Sequence changes in a nanobody against a DUF1488 domain-containing protein from Variovorax

The binder covers a mixed surface on its target, made of helical positions, an exposed strand and a nearby loop. The target is a DUF1488 domain-containing protein from Variovorax, and the sequence shown may be one domain of it. The binder is a nanobody, a single antibody domain that makes its contacts through three loops, CDR1, CDR2 and CDR3. All structures and binding outcomes here are computed predictions, not laboratory measurements. Residues are numbered sequentially along each chain shown, not by an antibody scheme.

Target sequence: MEYDRDSTRLSYHGWEIRSHLTSASFDGTVAAGAMLYFEEACQCHIISCRQFANAGDAIQAIETRASLWIDDRESHPRTSYVEPSLLS
Starting binder sequence: QVQLQESGGGLVQAGGSLRLSCAASGSISTPNLMGWYRQAPGKQRELVAHSFRVGETDYADSVKGRFTISRDNAKNTVYLQMNSLKPEDTAVYYCNALIPNSRGELERYWGQGTQVTVSS

Predicted structure:
């Protein structure tokens, strides 16, 4: 149980993704969650039940899902989704 | 500096197949995400497929069962096998990658695109 452990912090399009481990199972696998901050206020808490053999993979996986959540929220432009003229 | 290079596009008859490749180069770590988007003339760019570093994949509904994304992490390369192609698949296909940098930021990179044309 990791109540006060620091999360990793990763910036994405004006959001801050603060990831943390959520649990360790009997076999040593771990899962992660992330709190998604915008303007210093937590807007969403995502949790995954997917288990990984190591913390690095769990954190990397939830960070990637968080970035996709942020893209879908539409409050953040996908910056590489710039003017369609650059792509056509 | 990160660069994405696509290859494999071209002209093919409906029902045919193509395989796209995209290699990421530069002083990079393994990308968290690599994927393909496409854009037809006059339409919005849409997701085709994502390949996650940890082995997950996502597909647009319109390509499920016909397209397969895979990646080679040793080469930082993603592939898109496109089978049972339809004229509706005609588009410019863009590779993308999501890579963390040393400043704790996620950066998304795009290739220049490769044309796929499916004739009826």
């Amino acid at each position: 149980m990791e109540y006060d452990r620091d999360s990793t912090r990763l910036s994405y399009h004006g959001w801050e993704i603060r990831s943390h481990l959520t649990s360790a199972s009997f076999d040593g696998t771990v899962a992660a969650g992330a709190m998604l901050y915008f303007e210093e206020a937590c807007q969403c808490h995502i949790i995954s039940c997917r288990q990984f053999a190591n913390a690095g993979d769990a954190i990397q996986a939830i960070e990637t899902r968080a970035s996709l959540w942020i893209d879908d929220r539409e409050s953040h432009p996908r910056t590489s989704y710039v003017e369609p003229s650059l792509l056509s | 500096q990160v660069q994405l290079q696509e290859s494999g596009g071209g002209l093919v008859q409906a029902g045919g197949s193509l395989r796209l490749s995209c290699a990421a180069s530069g002083s990079i770590s393994t990308p968290n995400l690599m994927g393909w988007y496409r854009q037809a003339p006059g339409k919005q760019r849409e997701l085709v497929a994502h390949s996650f570093r940890v082995g997950e994949t996502d597909y647009a509904d319109s390509v499920k069962g016909r397209f397969t994304i895979s990646r080679d992490n040793a080469k930082n390369t993603v592939y898109l096998q496109m089978n049972s192609l339809k004229p509706e698949d005609t588009a410019v296909y863009y590779c993308n990658a999501l890579i963390p940098n040393s400043r704790g930021e996620l950066e998304r990179y795009w290739g220049q695109g490769t044309q796929v044309t499916v004739s009826s």

In the starting model, CDR1 and CDR2 cover the target's helical residues Gln60 to Leu68 and its loop residues Arg50 and Phe52. Binder Asn32 hydrogen-bonds to target Gln60, while binder Leu33, His50 and Phe52 form a nonpolar patch around target Thr64 and Leu68. Binder Val54 rests on target Phe52 and Asp57. Binder Glu56 and Asp58 form salt bridges with target Arg65, and Glu56 also pairs with Arg50. In CDR3, binder Leu98 and Leu106 contact target Tyr12, Gly104 and Leu106 pair through their backbones with target Ser11, and Arg108 forms a salt bridge with target Asp71.

The first candidate carries Asn32Phe/Val54Lys/Arg108Gly. Binding with these substitutions is predicted to worsen greatly. The starting residues supply a hydrogen bond to target Gln60, nonpolar contact with Phe52 and a salt bridge with Asp71. The new complex is too uncertain to show what replaces them. Losing the charge at 108 may contribute, but the three effects cannot be separated. The starting design remains the current lead.

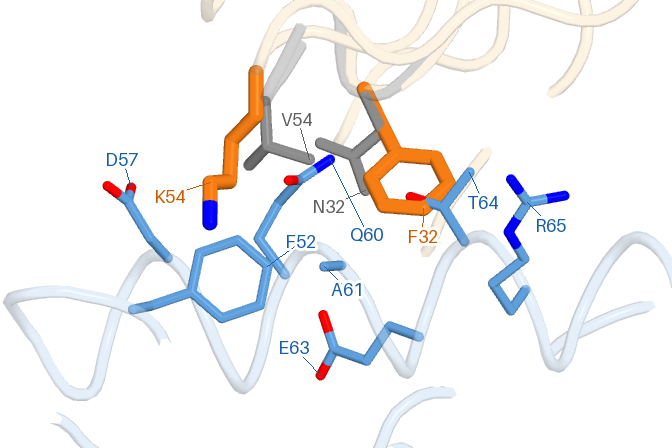
Close-up of Asn32Phe and Val54Lys laid onto the earlier design's pose, with the old side chain gray, the new one orange and target residues, including Phe52, Asp57 and Gln60, blue. These views use one predicted model apiece and draw its polar contacts as dashes; only those that persist from model to model count as bonds in the text.

The next candidate combines Val54Tyr/Asp58Trp. With both in place, the binder is predicted to underperform the current lead. Tyr54 reaches target Arg50, Phe52 and Ala61 but no longer touches Asp57, and Trp58 finds no lasting partner where Asp58 had paired with target Arg65. The binder also shifts on the surface. A neutral side chain cannot replace the acid's charge pairing, a likely part of the loss. The lead is unchanged.

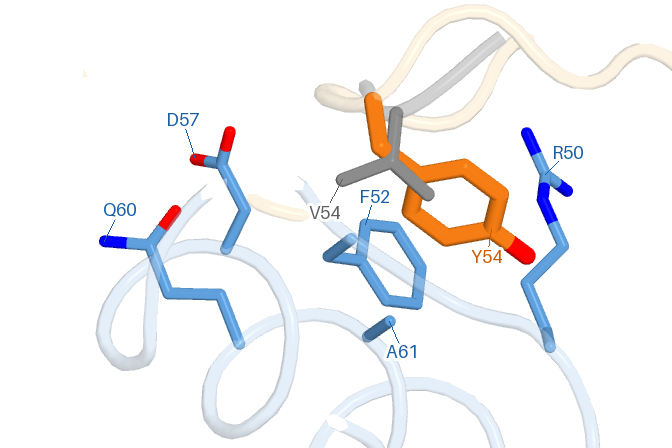
Close-up of Val54Tyr with target Arg50, Phe52, Asp57, Gln60 and Ala61.

Another candidate carries Asn32Thr/Val54Glu/Glu56Trp. With these substitutions, the binder likely ranks far below the current lead. Glu56 had paired with target Arg50 and Arg65, and Val54 had offered a nonpolar surface to target Phe52. The model gives no dependable placement for the new side chains. Tryptophan's lack of charge beside two arginines is a plausible handicap, though not one that can be isolated here. The starting design stays in front.

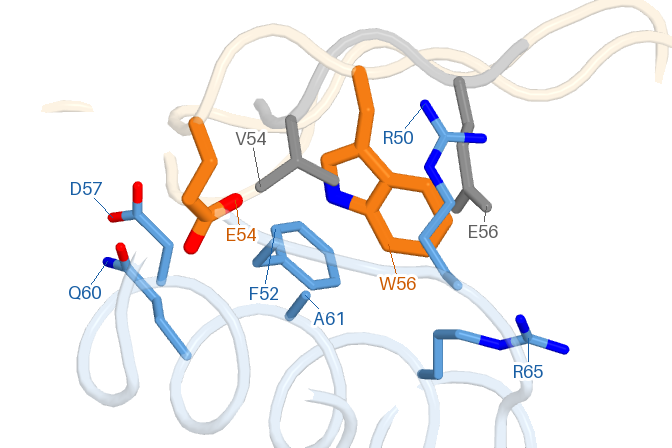
Close-up of Val54Glu and Glu56Trp with target Arg50, Phe52, Asp57, Gln60, Ala61 and Arg65.

Phe52Val/Gly104Tyr comes next. Predicted binding worsens by a wide margin. Binder Phe52 had covered target Thr64, Arg65 and Leu68, and Gly104 had paired through its backbone with target Ser11. The new contacts cannot be read reliably. Valine is smaller than phenylalanine and may cover less of the helix, but the change at 104 is an equally open explanation. Neither substitution is kept.

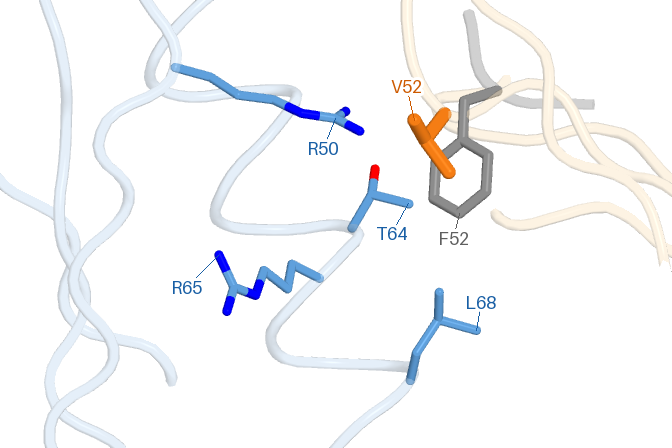
Close-up of Phe52Val with target Arg50, Thr64, Arg65 and Leu68.

Gly104Asp is made alone. With it in place, the binder is predicted to outperform the current lead. The backbone pairing with target Ser11 is present before and after, and the aspartate side chain adds no listed contact. The contacts therefore do not explain the gain. Asp104 is carried forward in the new lead.

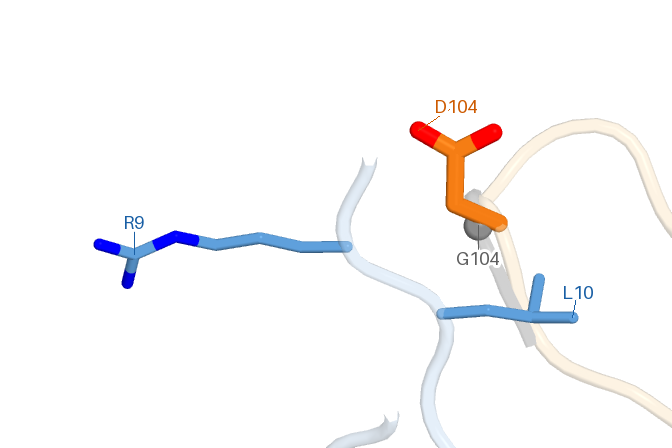
Close-up of Gly104Asp with target Arg9 and Leu10.

On that background, a candidate carries Val54Asn/Glu56Asp/Arg108Asn. With these substitutions, the binder likely ranks far below the current lead. Val54 now also touches target Ala61, and Arg108 adds a hydrogen bond to Tyr12 beside its salt bridge with Asp71. The replacement contacts are unresolved. Asparagine at 108 cannot preserve that salt bridge, which may matter, but the other two changes confound the result. The Asp104 design still leads.

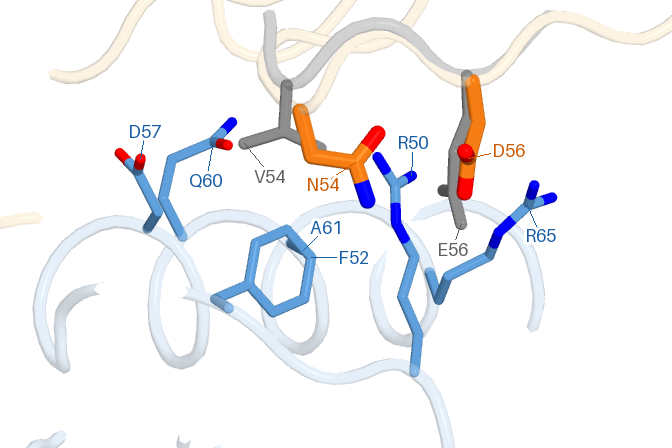
Close-up of Val54Asn and Glu56Asp laid onto the earlier design's pose, with target Arg50, Phe52, Asp57, Gln60, Ala61 and Arg65.

Asn32Pro/Phe52Met/Asp58Asn follows. Binding with this combination is predicted to worsen. Pro32 still touches target Gln60 but loses the hydrogen bonds. Met52 contacts Ala61 and Thr64, giving up Arg65 and Leu68, and Asn58 has no stable partner. Binder Arg53 gains a salt bridge with target Asp57 and a hydrogen bond to Gln60, yet these do not offset the losses. The missing negative charge opposite Arg65 is one likely contributor. The lead does not change.

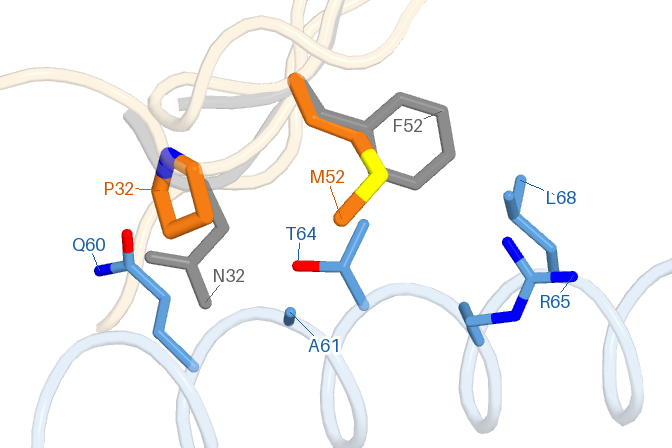
Close-up of Asn32Pro and Phe52Met with target Gln60, Ala61, Thr64, Arg65 and Leu68.

Asn32Leu is a single substitution. With it in place, the binder is predicted to match the current lead. Leu32 keeps contact with target Gln60 but loses both hydrogen bonds. Elsewhere, binder Phe52 leaves Leu68, and the backbone of Val54 no longer bonds to Arg50. Leucine's nonpolar contact may compensate for the lost polar ones. With no clear gain, Asn32 is retained.

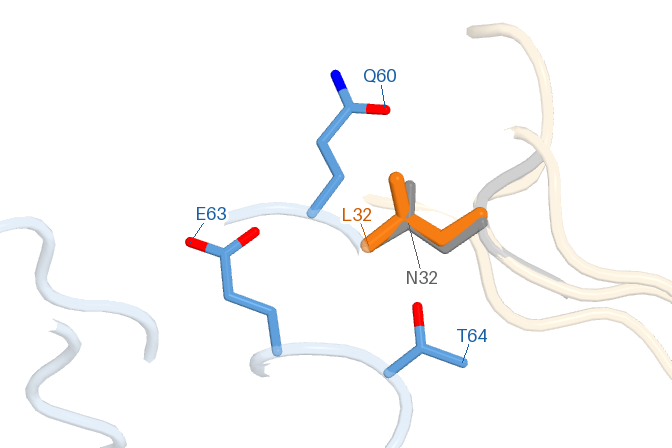
Close-up of Asn32Leu with target Gln60, Glu63 and Thr64.

Glu56Asp/Asp104Arg places a shorter acid in CDR2 and reverses the charge in CDR3. With this pair, the binder likely ranks above the current lead. Asp56 keeps a salt bridge with target Arg50 but loses the one with Arg65. Arg104 retains the backbone pairing with Ser11, and the backbone bond from Val54 to Arg50 disappears. The listed contacts show losses rather than a reason for the improvement, and the pair cannot be divided. Both substitutions enter the new lead.

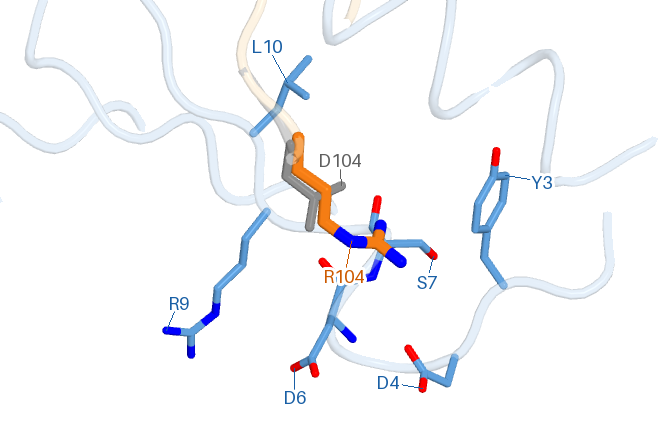
Close-up of Asp104Arg with target Tyr3, Asp4, Asp6, Ser7, Arg9 and Leu10.

Val54Thr is made alone on this lead. Predicted binding worsens. Val54 had touched target Phe52, Asp57 and Ala61; Thr54 keeps only Phe52. Threonine is close to valine in size but more polar, which probably suits this partly nonpolar site less well. Valine stays.

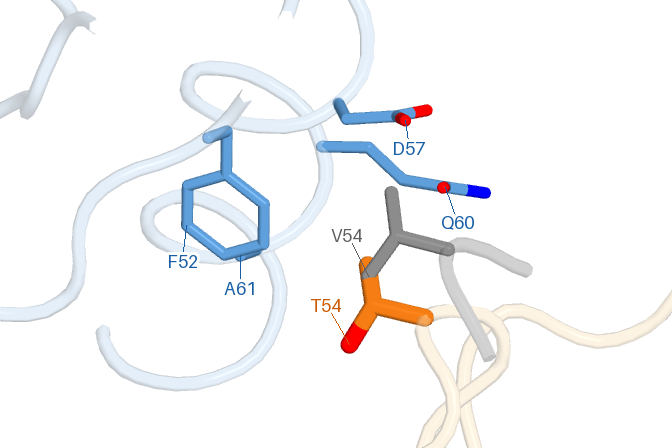
Close-up of Val54Thr with target Phe52, Asp57, Gln60 and Ala61.

A further candidate carries Leu33Phe/Asp56Gly/Arg104Tyr. With these in place, the binder is predicted to underperform the current lead by a large margin. Leu33 had contacted target Thr64 and Leu68, Asp56 had paired with Arg50, and Arg104 had held its backbone link to Ser11. The new interface cannot be placed with confidence. Glycine removes the acid facing Arg50, a possible cause among three. None of the changes is carried forward.

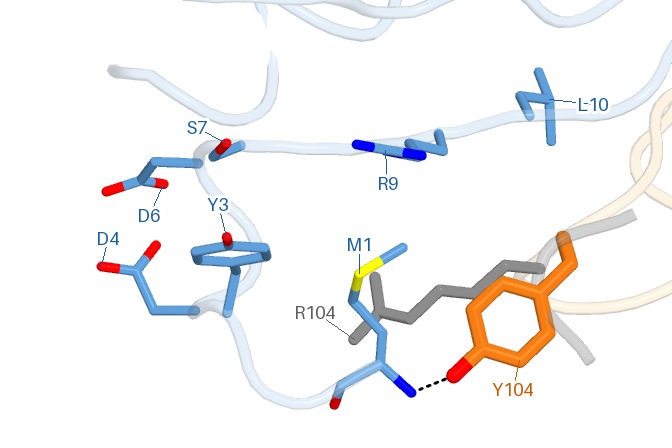
Close-up of Arg104Tyr with target Met1, Tyr3, Asp4, Asp6, Ser7, Arg9 and Leu10.

Asn32Gln/Arg53His/Val54Asn comes next. With these substitutions, the binder likely ranks far below the current lead. Gln32 keeps its contact with target Gln60 and gains hydrogen bonds to Glu63 and Thr64, while His53 adds one to Gln60. Asn54, however, touches Phe52 alone, having lost Asp57 and Ala61. The polar replacement for valine may weaken that contact, but the size of the drop remains unexplained. The lead stands.

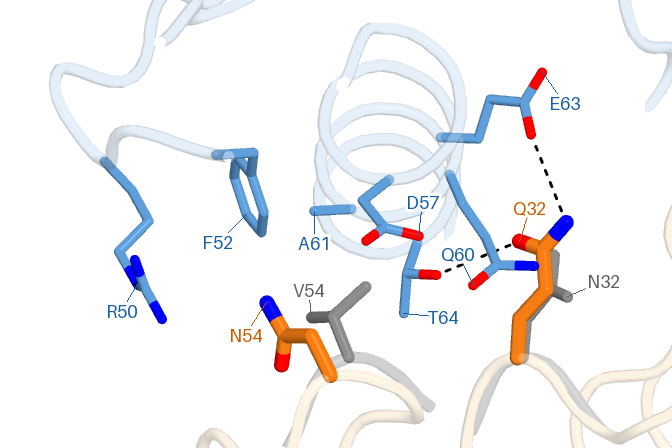
Close-up of Asn32Gln and Val54Asn with target Arg50, Phe52, Asp57, Gln60, Ala61, Glu63 and Thr64.

Leu33Phe/Asp58Asn/Arg104Ile is the next combination. Binding is predicted to worsen greatly. In the lead, Leu33 meets target Thr64 and Leu68, Asp58 pairs with Arg65, and Arg104 links to Ser11 through its backbone. The replacements have no trustworthy placement. Asn58 lacks the charge for a salt bridge with Arg65, which may contribute, but the combination hides each individual effect. The lead is kept.

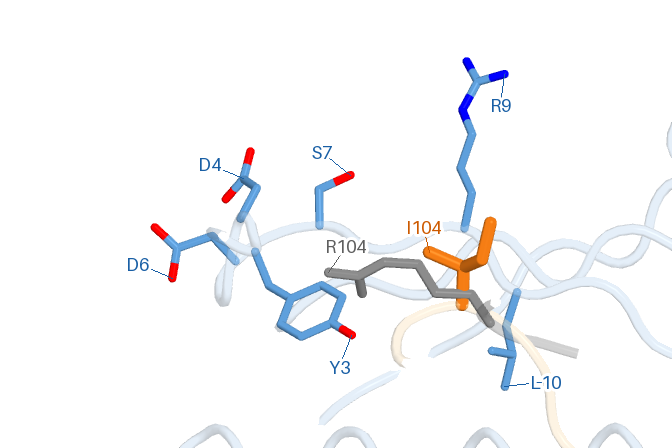
Close-up of Arg104Ile with target Tyr3, Asp4, Asp6, Ser7, Arg9 and Leu10.

Pro100Leu stands alone. With it in place, the binder is predicted to match the current lead. Pro100 has no lasting target contact, whereas Leu100 rests against target Leu10. That nonpolar match is chemically reasonable, but the added contact brings no clear predicted benefit by itself. Pro100 remains in the lead.

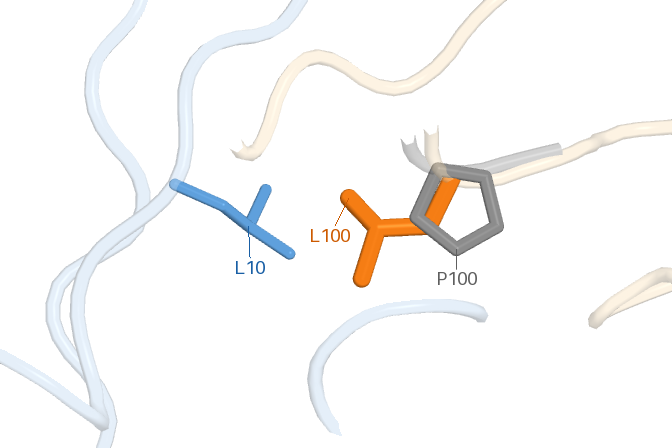
Close-up of Pro100Leu with target Leu10.

Leu33Phe/Val54Ile/Arg104Ser follows. With these substitutions, the binder likely ranks far below the current lead. The existing side chains at 33 and 54 contact the target's Thr64 and Leu68, and its Phe52, Asp57 and Ala61, respectively; position 104 pairs with Ser11. No reliable new contacts emerge. Phenylalanine's larger size may be awkward at 33, but this result cannot single it out. All three substitutions are dropped.

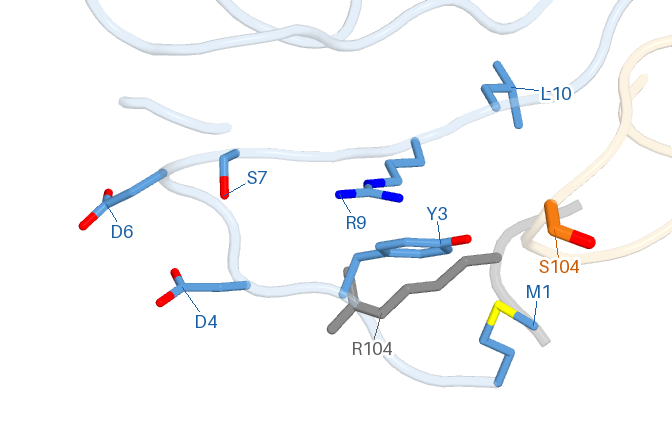
Close-up of Arg104Ser with target Met1, Tyr3, Asp4, Asp6, Ser7, Arg9 and Leu10.

Asn32Arg/Asp56Glu/Pro100Leu changes all three loops. Predicted binding improves. Arg32 keeps contact with target Gln60 and adds a salt bridge with Glu63. Glu56 touches Arg50 and pairs with Arg65 instead of Arg50, while Leu100 meets Leu10. Binder Arg53 loses its nonpolar contact with Gln60. The opposite charges of Arg32 and Glu63 offer a plausible contribution, but credit belongs to the set. All three substitutions join the lead.

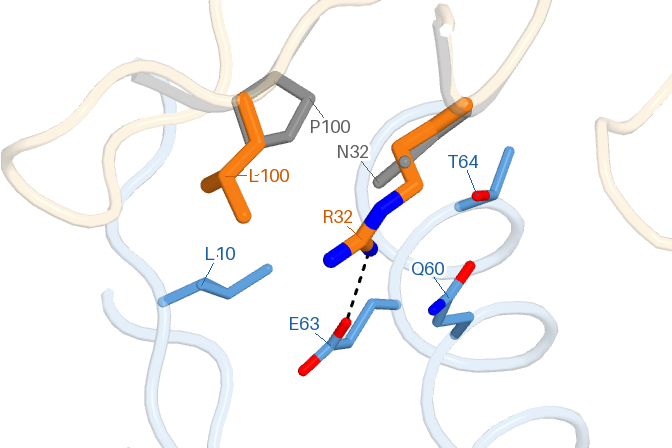
Close-up of Asn32Arg and Pro100Leu with target Leu10, Gln60, Glu63 and Thr64.

Phe52His/Arg104Glu/Arg108Leu is built on that design. With these in place, the binder is predicted to fall far behind the current lead. The Arg104 side chain now hydrogen-bonds to the backbone of target Asp6, Ser7 and Arg9 and touches Leu10; Arg108 pairs with Asp71 and bonds to Tyr12. The altered contacts are unresolved. Leu108 cannot form the salt bridge with Asp71, a possible but unisolated cause. The lead is unchanged.

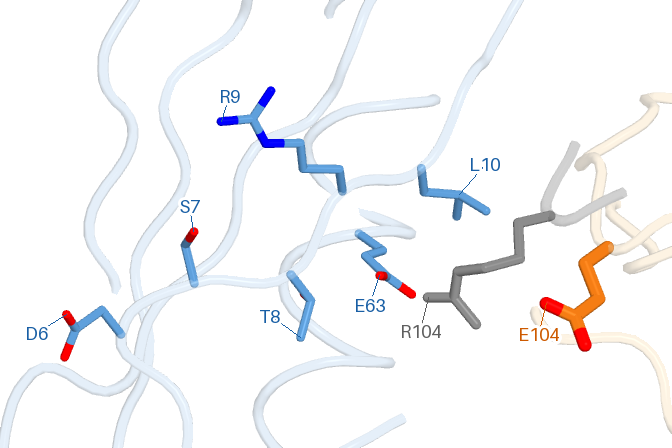
Close-up of Arg104Glu with target Asp6, Ser7, Thr8, Arg9, Leu10 and Glu63.

Val54Tyr returns, this time alone. With this substitution, the binder likely ranks below the current lead. Tyr54 keeps target Phe52 and Ala61 but loses Asp57. Its larger side chain probably fits this site less well than valine. Val54 is retained.

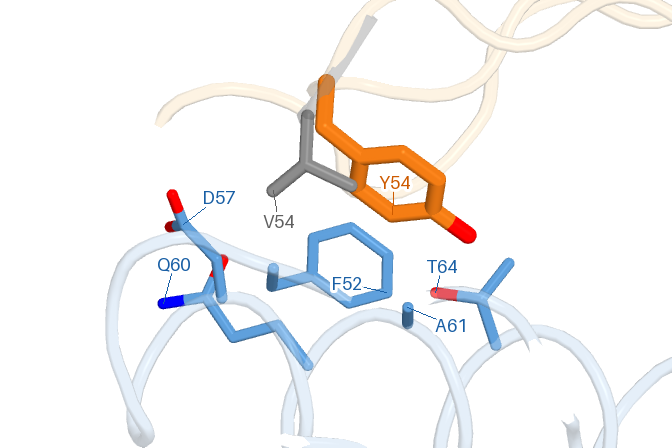
Close-up of Val54Tyr with target Phe52, Asp57, Gln60, Ala61 and Thr64.

The overall best is therefore the design with Asn32Arg/Pro100Leu/Gly104Arg relative to the start, with Glu56 restored. It is predicted to bind far better than the starting design, although confidence in its modelled interface is only moderate.

Best binder sequence: QVQLQESGGGLVQAGGSLRLSCAASGSISTPRLMGWYRQAPGKQRELVAHSFRVGETDYADSVKGRFTISRDNAKNTVYLQMNSLKPEDTAVYYCNALILNSRRELERYWGQGTQVTVSS

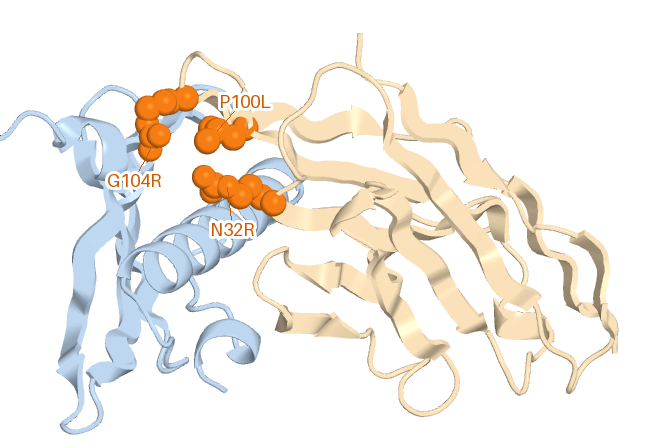
The whole final complex, with the target pale blue, the binder pale orange and the side chains that differ from the start shown as orange spheres.

The predictions favor a binder that matches this target's charges around a nonpolar center. At 54, valine is the best-supported choice: threonine and tyrosine each do worse alone beside target Phe52, Asp57 and Ala61. Acids at 56 and 58 suit target Arg50 and Arg65, and Arg108 suits Asp71; neutral replacements appear only in losing combinations, so their separate costs are unknown. Leu33 and Phe52 are best kept against Thr64, Leu68 and, for Phe52, Arg65, with the same caution.

Position 32 is more tolerant. Leucine roughly matches asparagine, while arginine can pair with target Glu63 and belongs to a winning set. Leu100 adds contact with Leu10 but has no clear effect alone. At 104, aspartate improves on glycine by itself, and arginine then appears in a better pair; tyrosine, isoleucine, serine and glutamate occur only in poor combinations. The main things to avoid are polar or bulky replacements for Val54 and, more tentatively, the loss of charged partners for Arg50, Arg65 and Asp71.